User: The target is the surface composition regulator from Enterobacterales: MSALEKLVSAYCHTSLDFVASTVAFMENQKKKIKVDEIEAKLSSDELDFFRERLAHYRDIYRPQ

The starting binder is: NSEKEKIMALARKLLRKNKKKIFVFFLSLYGDYSEKELKEFEKAPEEEVLKAVAEVTKKVAGPEGVPEEENISLLKQAFNAFVENIAEIVVQ

In silico complex, binder last:
Amino acid sequence: MSALEKLVSAYCHTSLDFVASTVAFMENQKKKIKVDEIEAKLSSDELDFFRERLAHYRDIYRPQ
Amino acid sequence: NSEKEKIMALARKLLRKNKKKIFVFFLSLYGDYSEKELKEFEKAPEEEVLKAVAEVTKKVAGPEGVPEEENISLLKQAFNAFVENIAEIVVQ
């Protein structure tokens, strides 16, 4: 199995992690993103993951 | 640790190689696109995908819009920041 095929098969968590990172990054750039609309589209497992990762990226991207 | 650094370098390379597919997944969460349309985005130039992501992001970002060019630049910066931070987590 190629590395590309493995990445594609694991896509959900990686791409949701990118979504969380993007929300926090945009907040650092003073752009408000409607987190409620994102969360409404997630299963309970995805929601737990998203919230944990969002908190993580908010901590990383905090203003200087 | 050189083993951790090699794994992180590989993870970053794979993320950058698959940047467009990651953005297409973003569209699948927030856009009203069919699977056929999402497959067409996978074939499209990356800039076309970024424009679509910028439009969807603008929809969820509230009423005060940012020029499309600035929003696309911010999305590229967000992806680069993601790549730098996600690789550390993948190894741990």

Advisor: All structures and mutation effects discussed here are computational predictions, not measurements.

User: Binder Y30, in helix 1, touches target V19 and I38 and has a backbone hydrogen bond with K41. Does Y30L leave binding intact?

Advisor: Yes, and predicted binding improves, making this the current lead. Leucine keeps only the target I38 contact; a smaller nonpolar group may fit more comfortably here.

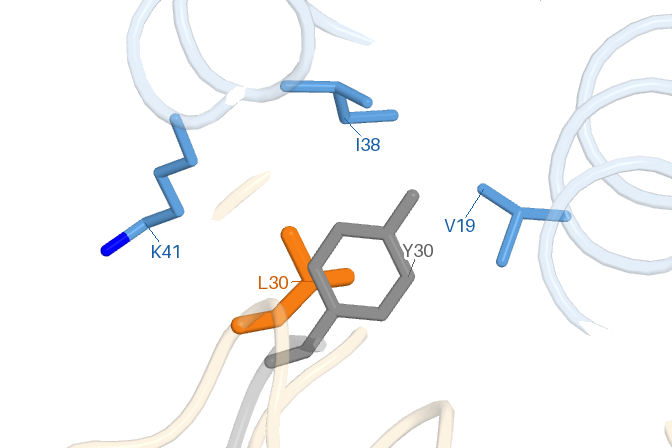
Y30L beside target V19, I38 and K41, with the old side chain gray, the new one orange and target residues blue. In every panel, a dashed line is a polar contact in that particular model; the text goes by what most predictions agree on, which may be fewer bonds.

User: Binder A61, in helix 3, grazes target K32 and I33. Which direction does binding move with A61F?

Advisor: Upward, in the prediction, so A61F joins the current lead. The ring rests against target M26, K31 and I33, probably covering nonpolar surface that alanine cannot reach.

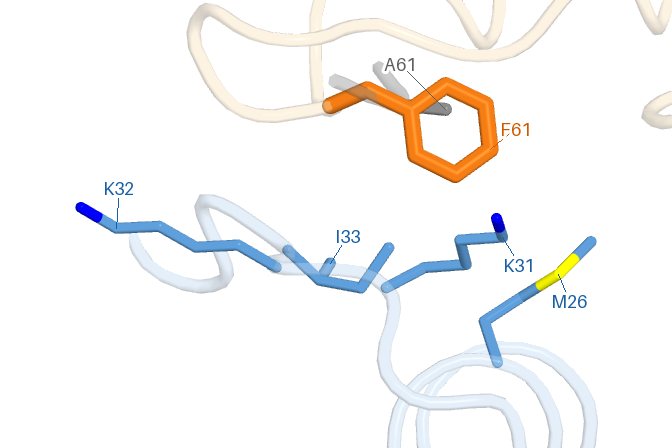
A61F with target M26, K31, K32 and I33.

User: In binder helix 4, L74 touches target M26, Q29 and K31, while A78 meets target T22 and F25. Is binding diminished with L74R+A78G?

Advisor: Yes, predicted binding falls sharply, and the pair is dropped. No reliable bound arrangement emerges. Glycine may loosen the helix and remove packing, but neither mutation can be blamed alone.

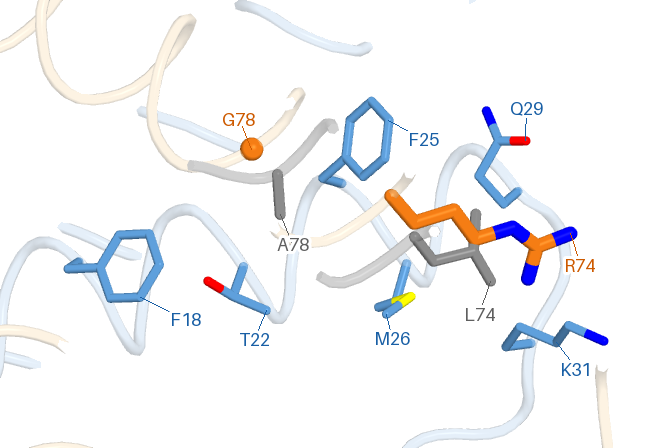
L74R+A78G with target T22, F25, M26, Q29 and K31.

User: Binder I22, in helix 1, lies against target T14 and F18. Does I22Y make the association less stable?

Advisor: No, modelled stability is about the same, and the current lead stands. Tyrosine keeps both contacts, reaches target S15 and hydrogen-bonds to T14, without evident benefit.

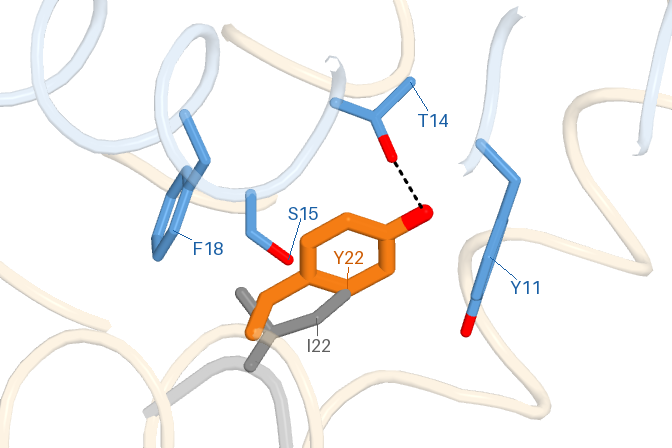
I22Y with target T14, S15 and F18.

User: Binder L29, in helix 1, contacts target V19, K41 and L42. Might L29Y bind more poorly?

Advisor: Yes, poorer binding is expected, so leucine stays. Tyrosine meets target S15, L16 and L42 and hydrogen-bonds to E46, but binder F25 loses target L16 and V19. The larger ring may disturb neighboring packing.

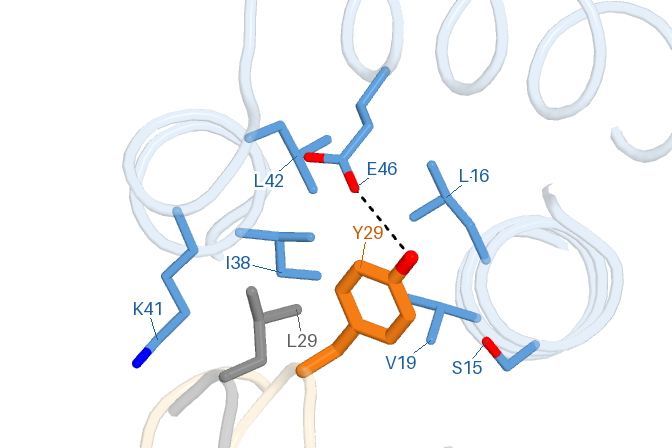
L29Y with target S15, L16, V19, L42 and E46.

User: Binder loop residue G62 shares a backbone hydrogen bond with target K32. Does G62Q leave binding intact?

Advisor: Yes, predicted binding is essentially untouched, and glycine stays. Glutamine trades that bond for contact with target K34, perhaps an even exchange.

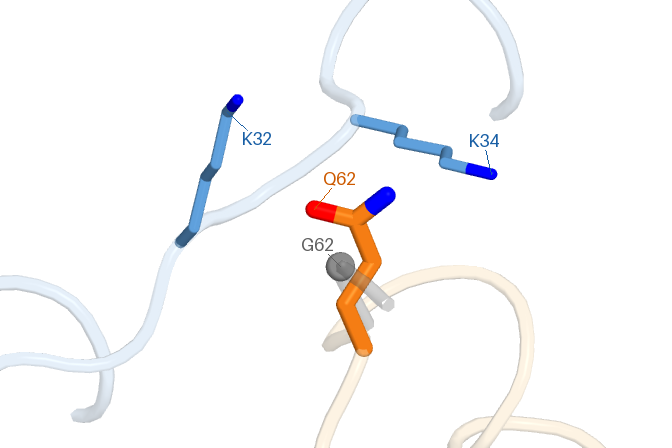
G62Q with target K32 and K34.

User: Binder A78 sits against target T22 and F25. Which way does binding move with A78S?

Advisor: Predicted binding stays flat, so alanine remains. Serine keeps both contacts and hydrogen-bonds to target T22; it is apparently small enough to fit.

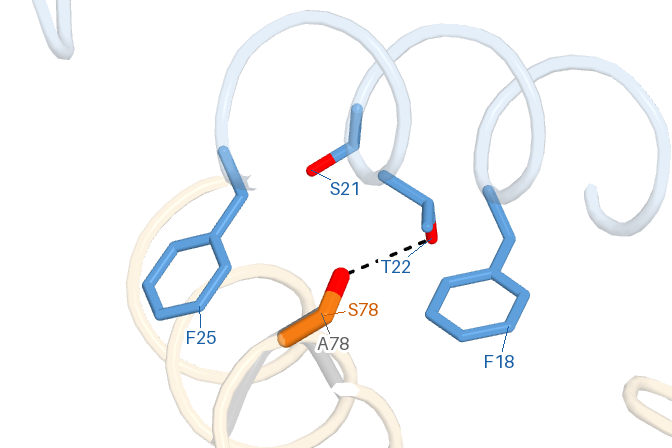
A78S with target T22 and F25.

User: Binder F25, in helix 1, touches target S15, L16 and V19, and binder I89, in helix 4, touches target R53. Is binding diminished with F25G+I89E?

Advisor: No, predicted binding is greatly enhanced, and this design becomes the current lead. E89 forms a salt bridge with target R53. G25 only brushes target S15, while binder L29 shifts from target V19, K41 and L42 to S15 and L16, and binder I22 gains a backbone hydrogen bond with target S15. Charge pairing may help, as may helix 1 settling once the ring is gone, but their shares cannot be separated.

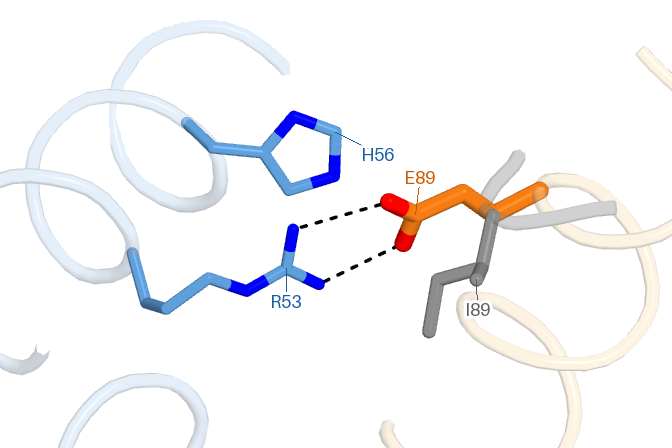
I89E with target R53 and H56, the old binder overlaid on the new pose.

User: Binder F82, in helix 4, nestles among target T14, D17, F18, S21 and Y57. Does F82Y destabilize the association?

Advisor: No, computed stability is similar, and phenylalanine stays. Tyrosine keeps those contacts and adds a hydrogen bond to target D17, which may only repay the cost of taking its hydroxyl out of water.

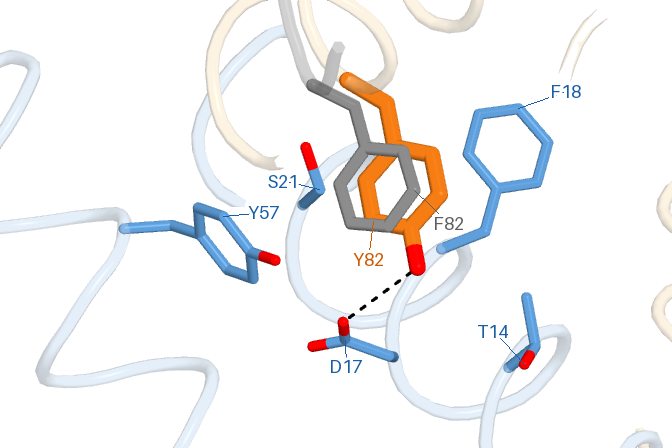
F82Y with target T14, D17, F18, S21 and Y57.

User: Binder loop residue P63 has no consistent target contact, while E89 pairs with target R53. Might P63E+E89N bind more poorly?

Advisor: Yes, weaker binding is expected, so neither is kept. E63 touches target K31, but N89 barely reaches target R53 and H56. The lost salt bridge is a plausible cause, though P63E could contribute.

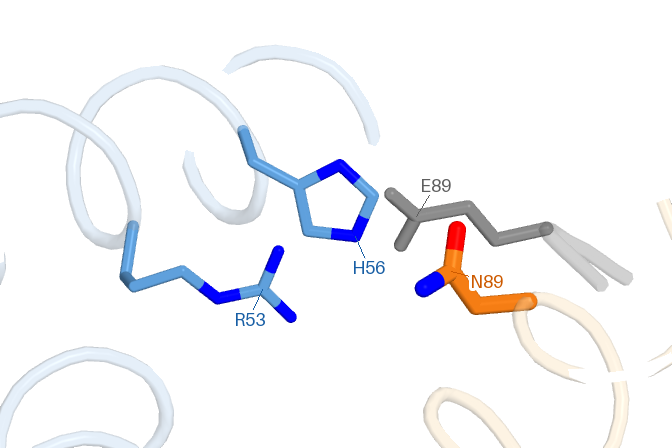
E89N with target R53 and H56.

User: Binder A78 still contacts target T22 and F25. Does A78N leave binding intact?

Advisor: No, it impairs predicted binding and is set aside. Asparagine keeps both contacts and hydrogen-bonds to target S21 and T22. Since serine is tolerated, the larger amide probably costs more to fit and bury than its bonds return.

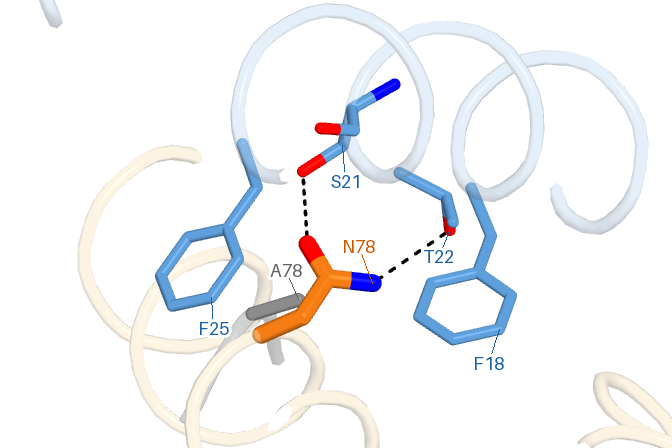
A78N with target S21, T22 and F25.

User: Binder N71, in helix 4, skims target M26. Where does binding move with N71V?

Advisor: Essentially nowhere, by prediction, so the current lead stands. Valine makes no lasting target contact, suggesting a peripheral position.

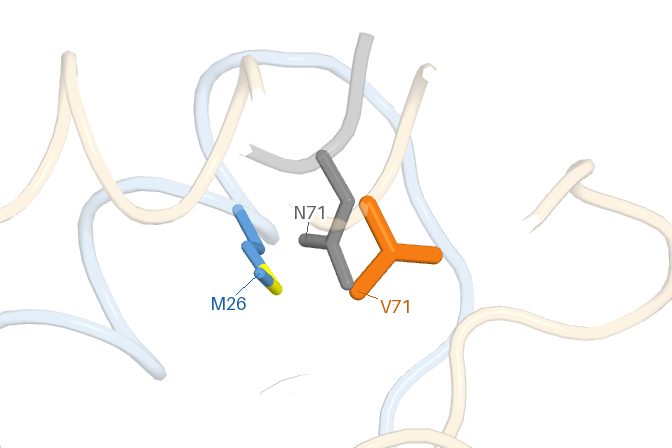
N71V with target M26.

User: Binder L74 now rests on target M26. Is binding diminished with L74D?

Advisor: No, predicted binding is about the same, and leucine stays. Aspartate forms a salt bridge with target K31 while binder E70 loses its own, so one charge pair may simply replace another.

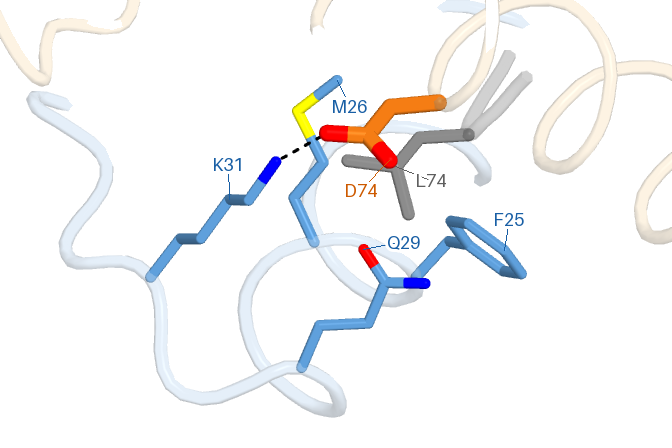
L74D with target M26 and K31.

User: Binder G62 now grazes target K32 and K34, while binder N85, in helix 4, touches target I60 and hydrogen-bonds to Y61. Does G62E+N85W make the association less stable?

Advisor: No, modelled stability hardly changes, and neither is kept. E62 contacts target K32 and bonds to its backbone. W85 lies against target Y57, I60 and Y61, retaining the hydrogen bond. The contacts do not explain why the added packing brings no gain.

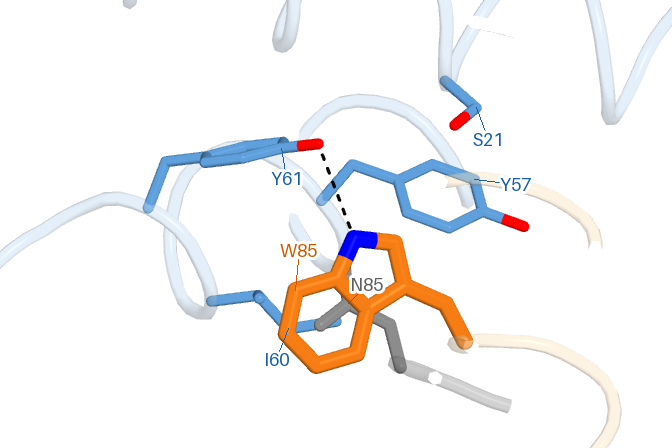
N85W with target Y57, I60 and Y61.

User: Binder K17, in helix 1, forms a salt bridge with target E5. Might K17R bind more poorly?

Advisor: No, similar binding is expected, and lysine stays. Arginine has no persistent target contact, which suggests this bridge contributes little.

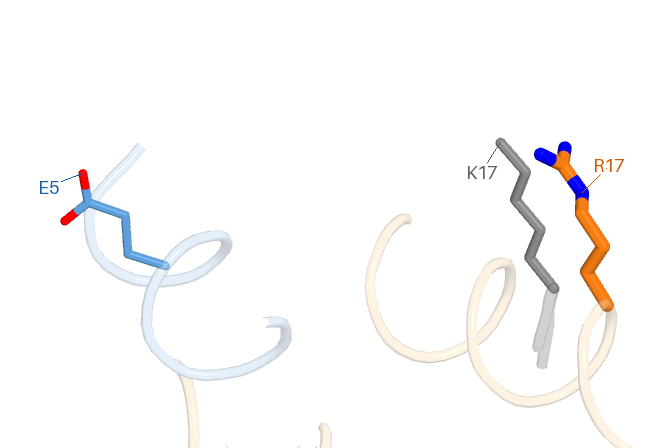
K17R with target E5.

User: In binder helix 4, F79 touches target F18, and A81 touches target F25. Does F79W+A81E leave binding intact?

Advisor: Yes, computed binding is essentially unchanged, and the current lead stands. Both contacts persist, and E81 hydrogen-bonds to target Y61. There seems to be room for both, though opposing effects could cancel.

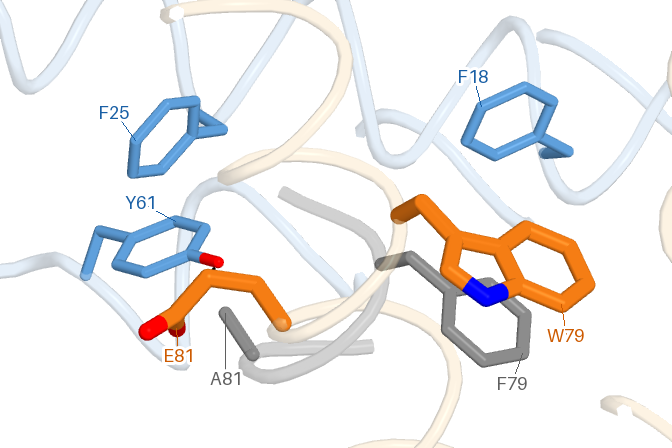
F79W+A81E with target F18, F25 and Y61.

User: Binder loop residue V66 lightly brushes target K31. Which direction does binding move with V66W?

Advisor: It stays level in the prediction, so valine remains. Tryptophan only grazes target M26 and K31, probably burying too little surface to matter.

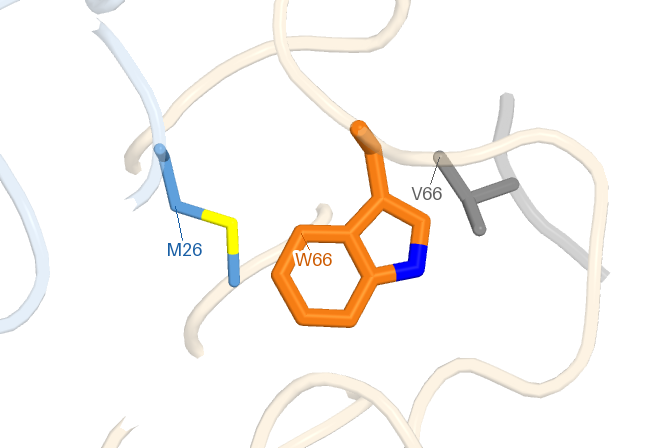
V66W with target M26, the old binder overlaid on the new pose.

User: Which design ranks best overall?

Advisor: F25G+Y30L+A61F+I89E, which has a confidently modelled interface and is predicted to bind far better than the start. Its sequence is: NSEKEKIMALARKLLRKNKKKIFVGFLSLLGDYSEKELKEFEKAPEEEVLKAVAEVTKKVFGPEGVPEEENISLLKQAFNAFVENIAEEVVQ

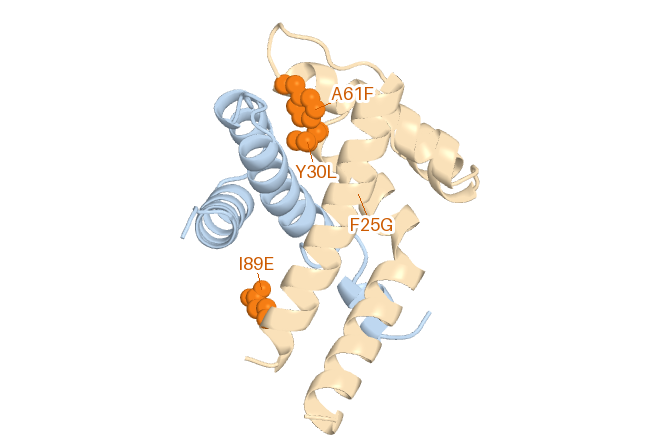
The final complex, with the target pale blue, the binder pale orange and side chains that differ from the start as orange spheres.

User: What does this target want from a binder?

Advisor: The predictions favor a largely nonpolar core. Binder I22, F23, F26, F79 and F82 surround target F18, with tyrosine tolerated at 22 and 82; F23 and F26 are implicated by contacts alone. The clearest individual gains come from leucine at binder 30, near target I38, and phenylalanine at binder 61, against target M26 and I33.

They also favor glutamate at binder 89, opposite target R53, together with glycine at binder 25, although the evidence comes only from paired mutations. Binder 78, facing target T22 and F25, suits a small side chain such as alanine or serine.

The predictions argue against L29Y, A78N, P63E+E89N and especially L74R+A78G. Extra hydrogen bonds alone are a poor guide, since several designs gain them while predicted binding stays level or falls.